The starting design is an 85-residue helical minibinder, modelled against a PTS EIIA type-1 domain-containing protein from Erysipelotrichaceae. All structures and binding effects described here are computed predictions, not measurements.

Target sequence: MFFKKKQKALVAFMDGESITLERVPDDVFSQKMMGDGIAIKPTTGMVVAPCDGRITLANDESKHAIGFINDDGVEMLIHIGLDTYACESSVFQRHVKTQDHVYAGDPLISFDLDYFKENQLQEIVMLVIVDDNKHRVSKYHTKVVKANQDIILEYK

Starting design: MSPSEKRIRELVSEILNSGEINSEVFNEPPPRSEAFIRSFLDGAFILYLLEVEKALKERGELTFEDKKNILREVVGKMLEVMARN

Predicted starting complex, target first:
């Protein structure tokens, strides 16, 4: 067998603990109003790509969020924290721009986790599937994870 | 906050508080806390930006009415999901 099958999976986009969206302390996310997905309670402030794909949203009007679509046409949004739309831009540093191609593990955006602690902001980052392109989540992996090493979500 | 962002958030708030969508879908307006409204506006705005970027890539430009329709569709979809929960 000379080819590896590509599993339909997302790797951890941060170091931390993955949890289901239902456990996010925010009704919009916990009721999946933006889509199904998974969250990470991070131990670092670096967000990396959970799979190969293309950046669909990375602009100054939404400094706390990155939009991204993978090769299966599954479009996702990574949202940093809760009530973070009003944070100063200096809290976030983008490493990508709209239409960039990325590979799993590539840096997308970093943020100051100590700022979150100091300002009593929820230390949580959500990944939501905003367009599933006829796929469905088949498995959630909720555990302590390392970015780009552990699978957190599988779909079919 | 840019003037265009402020206007979009105002439109989302108007749509969210509109009796037309809520009464046709739910019979009653859903309960709304300030935290929920803030999170809903943020989510709706981000999804709006995402859809505008996609539409601009496909069409080259959008009218104001195109953008308003995108916003209505985003908000409507979010409210539909809430109604099922």
């Amino acid at each position: 067998m000379f080819f590896k099958k590509k599993q339909k999976a997302l790797v951890a986009f941060m170091d931390g603990e993955s949890i289901t969206l239902e456990r996010v302390p925010d009704d919009v996310f916990s009721q999946k109003m933006m889509g199904d997905g998974i969250a990470i309670k991070p131990t670092t402030g670096m967000v990396v790509a959970p799979c190969d794909g293309r950046i669909t949203l990375a602009n100054d009007e939404s400094k706390h969020a990155i939009g991204f679509i993978n090769d299966d046409g599954v479009e996702m949004l990574i949202h940093i924290g809760l009530d973070t739309y009003a944070c100063e831009s200096s809290v976030f540093q983008r490493h990508v721009k709209t239409q960039d191609h990325v590979y799993a593990g590539d840096p997308l955006i970093s943020f100051d986790l100590d700022y979150f602690k100091e300002n009593q902001l929820q230390e949580i980052v959500m990944l939501v599937i905003v367009d599933d392109n006829k796929h469905r989540v088949s498995k959630y992996h909720t555990k302590v994870v390392k970015a780009n090493q552990d699978i957190i979500l599988e779909y079919k | 906050m840019s003037p265009s962002e402020k206007r979009i958030r105002e439109l989302v708030s108007e749509i969210l508080n509109s009796g037309e969508i809520n009464s046709e879908v739910f019979n009653e307006p859903p309960p709304r806390s300030e935290a929920f409204i803030r999170s809903f506006l943020d989510g709706a705005f981000i999804l709006y930006l995402l859809e505008v970027e996609k539409a601009l890539k496909e069409r080259g430009e959008l009218t104001f009415e195109d953008k308003k329709n995108i916003l209505r569709e985003v908000v409507g979809k979010m409210l539909e999901v809430m109604a099922r929960n």

The binder's third helix supplies most of the interface. Its F36 and F40, with M78, V81 and M82 from the fourth helix, gather around target M33. Further along, binder I46, L47 and L50 cover a largely nonpolar surface that includes target M34, L57, L77 and V130. Binder D42 hydrogen-bonds to target H64 and H79, while binder R38 and K54 form salt bridges with target D83 and E75, respectively. This design is the first lead, and each round modifies the current lead.

## Round 1: L47Q and E53Q

The predicted consequence of L47Q with E53Q is greatly weakened binding. Q47 still lies against target M34 and V130, but it brings a polar amide to a greasy patch, which probably costs hydration without offering a hydrogen bond in return. Binder position 53 only grazes the target with either side chain. Elsewhere, binder E51 now sits near the like-charged target E75.

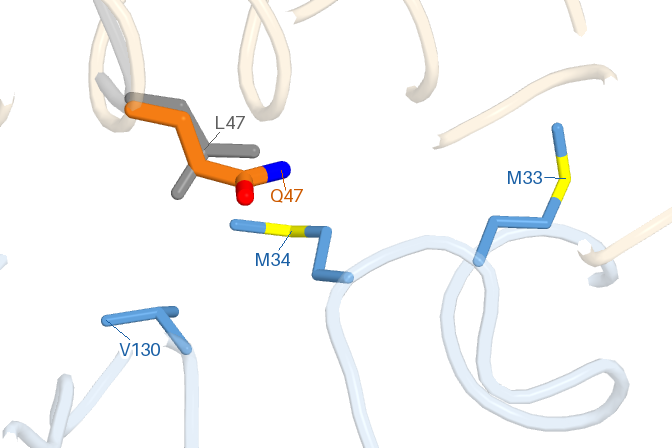
L47Q beside target M33, M34 and V130, with the old side chain in gray, the new one in orange and target residues in blue. Dashes in these pictures mark polar contacts in a single prediction; some don't hold up in repeat predictions, and the text doesn't count them.

## Round 2: S2H, L47Y and N85E

The S2H, L47Y, N85E variant is compared with the current lead, and its predicted binding is far worse. Y47 keeps leucine's contacts with target M34 and V130, though its rigid ring and hydroxyl may fit them poorly. Binder E85 loses the asparagine's hydrogen bond to the backbone of target Q31, and H2 loses a faint contact with target E61. Any of these could contribute.

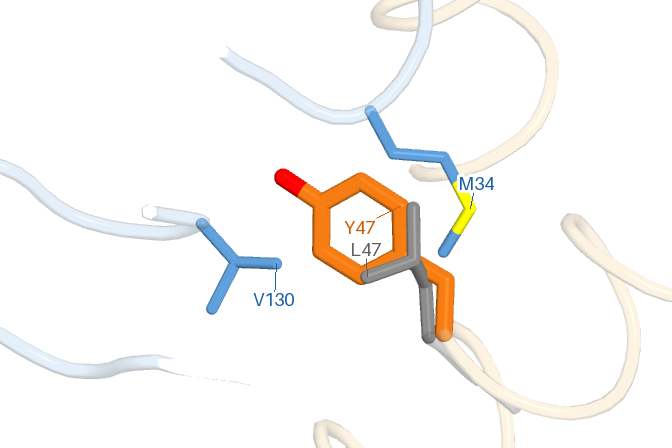
L47Y beside target M34 and V130.

## Round 3: R38K, F40T and V81L

Consider R38K, F40T and V81L. Together they sharply lower predicted affinity, and the variant finds no reliable placement on the target. In the lead, binder R38 pairs with target D83 and rests on target Y85, while binder F40 and V81 touch target M33. Shrinking one neighbor of that methionine and enlarging another may spoil its enclosure, but the new contacts cannot be read.

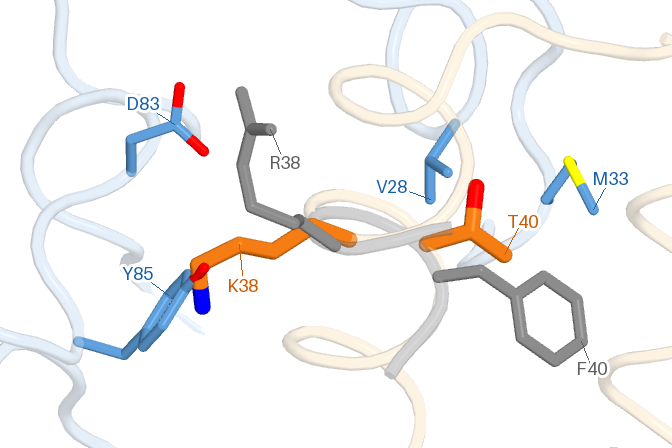
R38K and F40T, overlaid on the earlier design's pose, with target V28, M33, D83 and Y85.

## Round 4: E28R and P31A

Predicted engagement of the target by the E28R, P31A variant strengthens, making it the current lead. Both positions lie in the binder's second helix, and neither touches the target steadily before or after. Binder L50 gains contact with target V130, while binder D42 packs less against target H64. The charge reversal or a more regular helix without proline might help indirectly, but the contacts do not explain the gain.

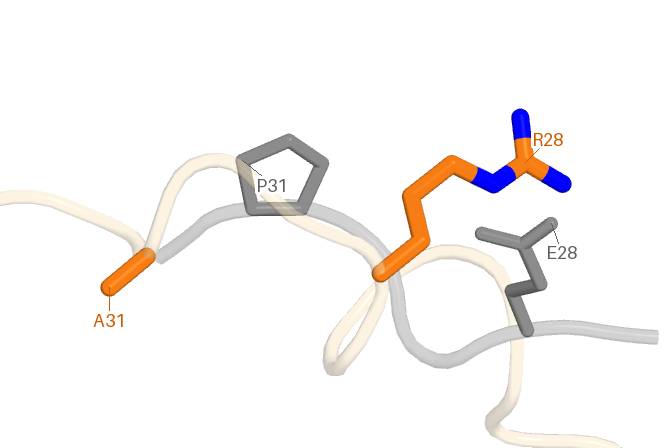
E28R and P31A in the superimposed designs, with no target residue close enough to draw.

## Round 5: R9K, D42N and L49F

With R9K, D42N and L49F in place, the target is predicted to be engaged far less well than by the current lead. N42 retains the hydrogen bonds to target H64 and H79, so any cost there may come from losing the negative charge. F49 stays on target L57 and E61 but loses target S62. Binder K9 no longer brushes target Y85, and binder S4 loses a hydrogen bond to target E61.

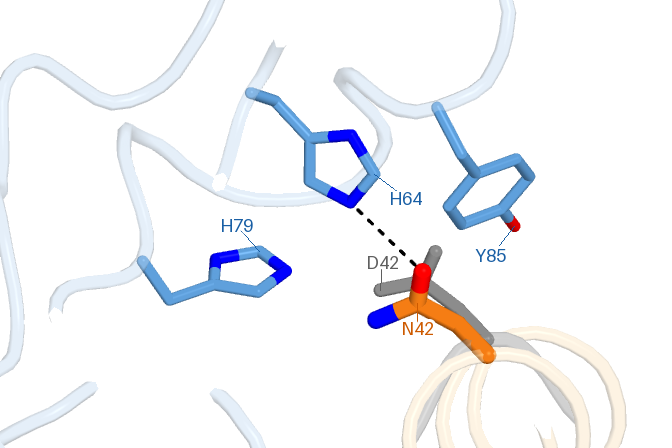
D42N beside target H64, H79 and Y85.

## Round 6: F36V and R84E

For F36V with R84E, modelled binding worsens greatly. The phenylalanine spans target D27, V28 and M33, whereas the short valine reaches only D27. Binder position 84 makes no steady contact in either form. Lost nonpolar packing is the likelier explanation, although the charge reversal could also matter.

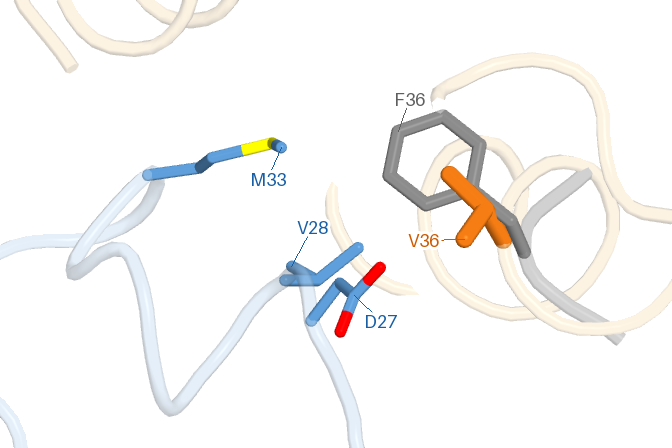
F36V beside target D27, V28 and M33.

## Round 7: R9Q, D42E and L47F

R9Q, D42E and L47F together bring a large predicted loss of binding. E42 keeps the hydrogen bond to target H64, loses the one to H79 and carries its charge close to target D83. This suggests that the extra methylene overshoots the site. F47 still contacts target M34 and V130, and Q9 is clear of the target.

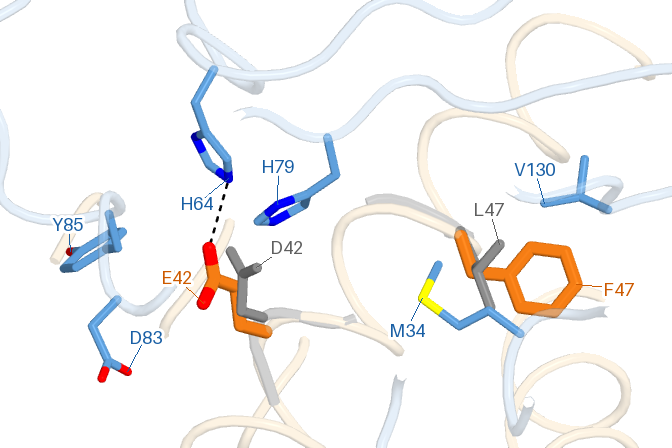
D42E and L47F with target M34, H64, H79, D83, Y85 and V130.

## Round 8: S13D and K57A

Set against the current lead, the S13D, K57A variant is predicted to bind about equally, so the lead stays. Binder K57 packs against target R54 and Q99 but places two positive charges together. Alanine removes both the repulsion and most of the packing, effects that may cancel. Binder position 13 stays off the interface.

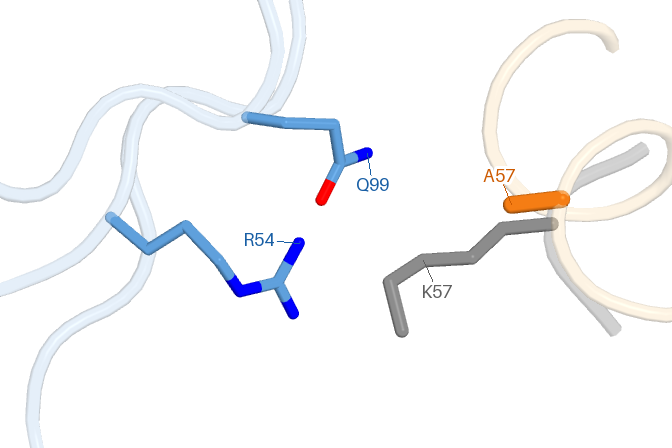
K57A beside target R54 and Q99.

## Round 9: K57V, T63S and F64L

Take K57V, T63S and F64L. Expected affinity falls steeply, and the binder shifts on the target. V57 has no steady contact, and binder D42 and I46 lose interactions with target H64. Since alanine was tolerated at binder position 57, losing lysine is unlikely to be the whole cause. Binder positions 63 and 64 touch the target in neither design, so they could be acting through the fold.

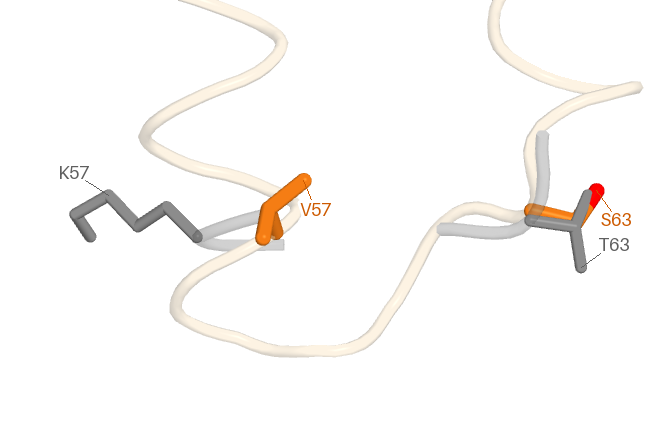
K57V and T63S in the superimposed designs, with no target residue close enough to draw.

## Round 10: S4L, L47K and L50S

Modelled engagement by the S4L, L47K, L50S variant drops severely, leaving no dependable binding arrangement. In the lead, the two leucines cover target M34, T56, L57 and V130. A charged lysine and a small polar serine are plausibly poor replacements on that surface. S4L also removes the hydroxyl that bonds to target E61.

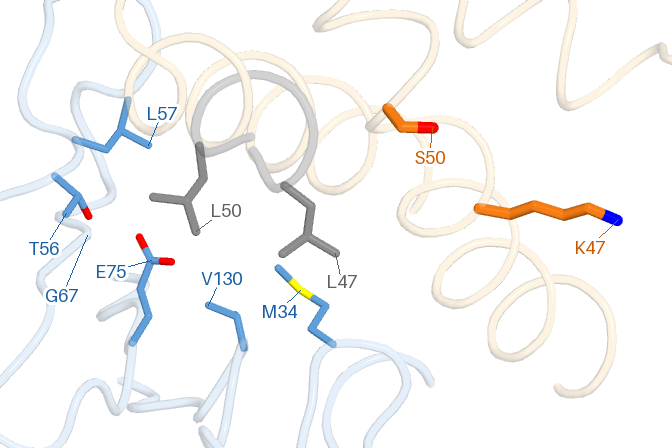
L50S and L47K, overlaid on the earlier design's pose, with target M34, T56, L57, G67, E75 and V130.

## Round 11: R9K, G43A and L49Q

With R9K, G43A and L49Q, the target is predicted to be bound better, and this variant becomes the current lead. Q49 keeps the contact with target L57 and adds hydrogen bonds to target N59 and S62, which leucine cannot make. A43 sets a methyl group against target M34, which glycine hardly reached, and alanine generally stabilizes helices. Meanwhile, binder R38 trades its salt bridge for a hydrogen bond to target Y85.

K9 makes no steady contact and also appeared in round 5, so the other two substitutions are likelier contributors, though neither is tested alone.

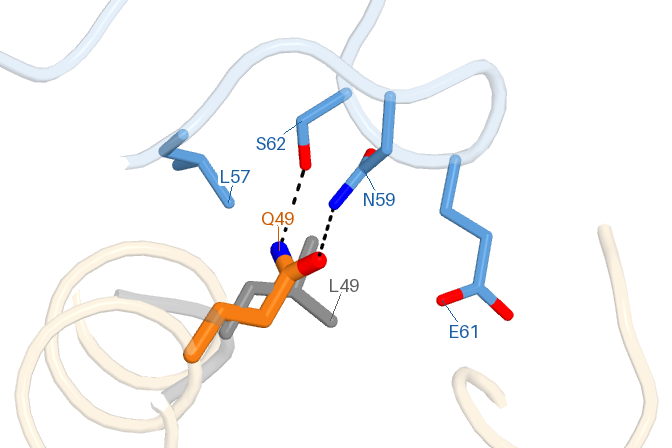
L49Q beside target L57, N59, E61 and S62.

## Round 12: A43F, L50V and M82I

Under A43F, L50V and M82I, predicted binding deteriorates greatly. F43 reaches target V28, F29 and L77 as well as M34, but more contacts need not mean a better fit, and the ring may crowd a space suited to a methyl group. V50 keeps target L57 but loses V130, while I82 remains on target M33.

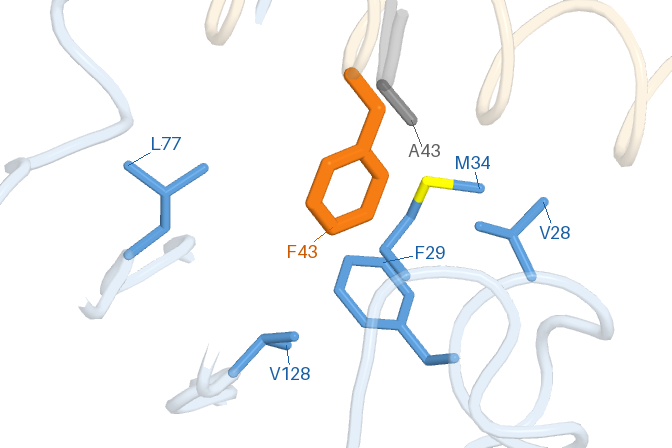
A43F among target V28, F29, M34, L77 and V128.

## Round 13: F36Y and I46Y

The computed result of F36Y with I46Y is much weaker binding. Y36 loses contact with target M33. Y46 leaves target M34, spreads toward target S62, A65 and H79, and hydrogen-bonds to target H64. Binder Q49 loses both of its hydrogen bonds, suggesting that the bulky tyrosine disturbs its neighbors.

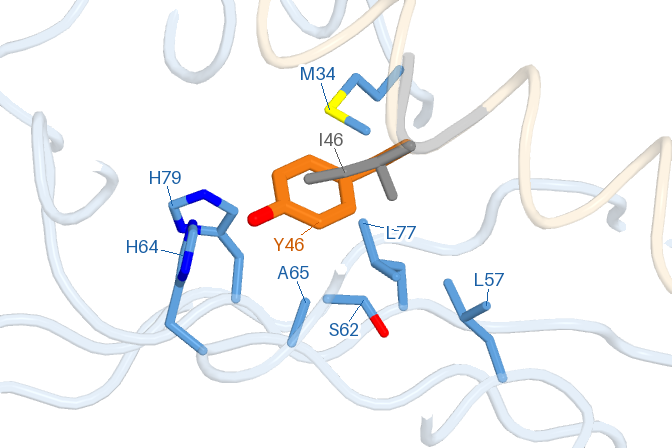
I46Y among target M34, L57, S62, H64, A65, L77 and H79.

## Round 14: R38V, F40Y and I46T

The R38V, F40Y, I46T variant is expected to bind far worse than the current lead. T46 retains target L77 but loses M34 and H64, probably leaving the site underfilled. V38 still touches target Y85 but cannot hydrogen-bond to it. Y40 stays on target M33, and binder Q49 loses its bond to target N59.

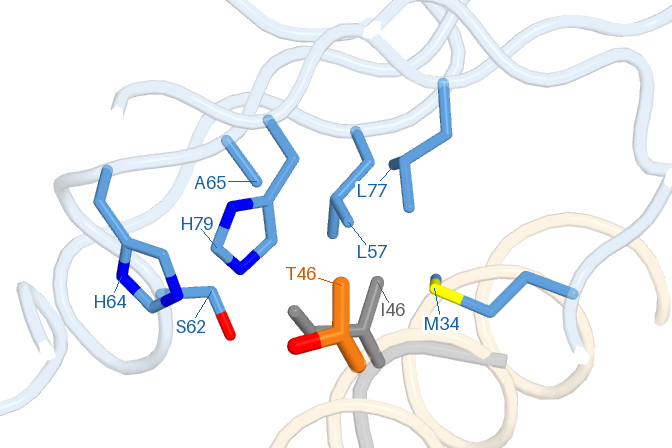
I46T among target M34, L57, S62, H64, A65, L77 and H79.

## Round 15: S4E, P30M and A35P

Now consider S4E, P30M and A35P. Predicted affinity rises, and the variant becomes the lead. M30 packs against target Y85, where proline made no steady contact. E4 gives up serine's hydrogen bond to target E61, and binder S2 loses its own, but binder S23 now engages E61 through hydrogen bonds and packing. P35 stays off the target. The gain may come from recruiting the second helix into the interface.

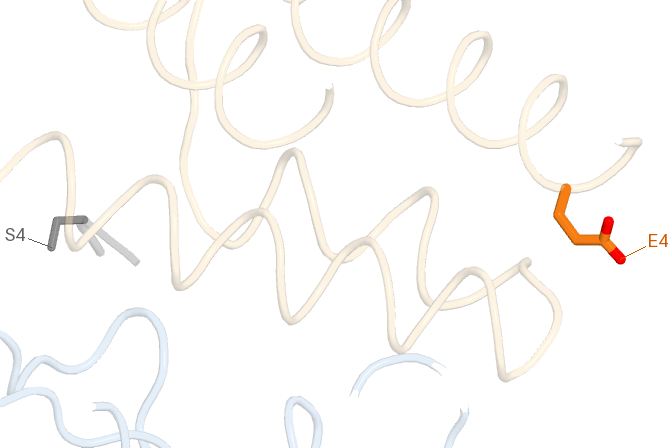
S4E in the superimposed designs, with no target residue close enough to draw.

## The resulting design

The round 15 variant is the best overall, with a confidently modelled interface and far better predicted binding than the start. It carries S4E, R9K, E28R, P30M, P31A, A35P, G43A and L49Q.

Final sequence: MSPEEKRIKELVSEILNSGEINSEVFNRPMARSEPFIRSFLDAAFILYQLEVEKALKERGELTFEDKKNILREVVGKMLEVMARN

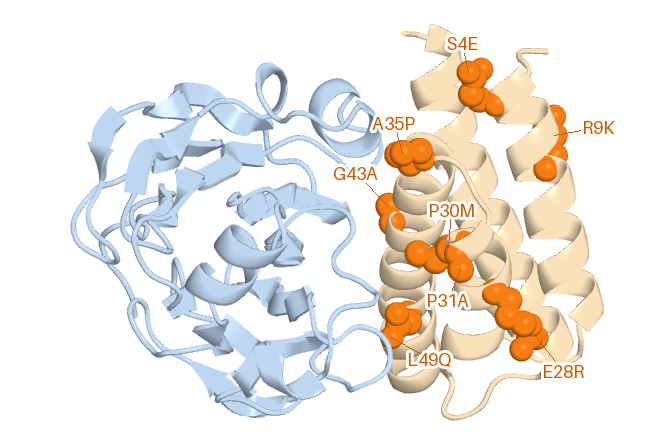
The final complex, with the target in pale blue, the binder in pale orange and side chains that differ from the start as orange spheres.

## What this target wants

Because the substitutions came in groups, individual preferences remain inferences. The predictions favor a closely fitted nonpolar core on the binder's third helix: phenylalanines at 36 and 40 against target M33, supported by V81 and M82, a small alanine at 43 against target M34, and isoleucine at 46 with leucines at 47 and 50 across target L77, V130 and L57.

Around that core, they favor binder D42 for the two target histidines, Q49 for target N59 and S62, R38 for target D83, and K54 for target E75 and D131. Binder S23 and M30 extend the interface to target E61 and Y85.

The predictions discourage polar or charged groups at binder positions 47 and 50, aromatic rings at 43, 46 and 47, smaller side chains at 36, 40, 46 and 50, and a longer or neutral replacement for D42.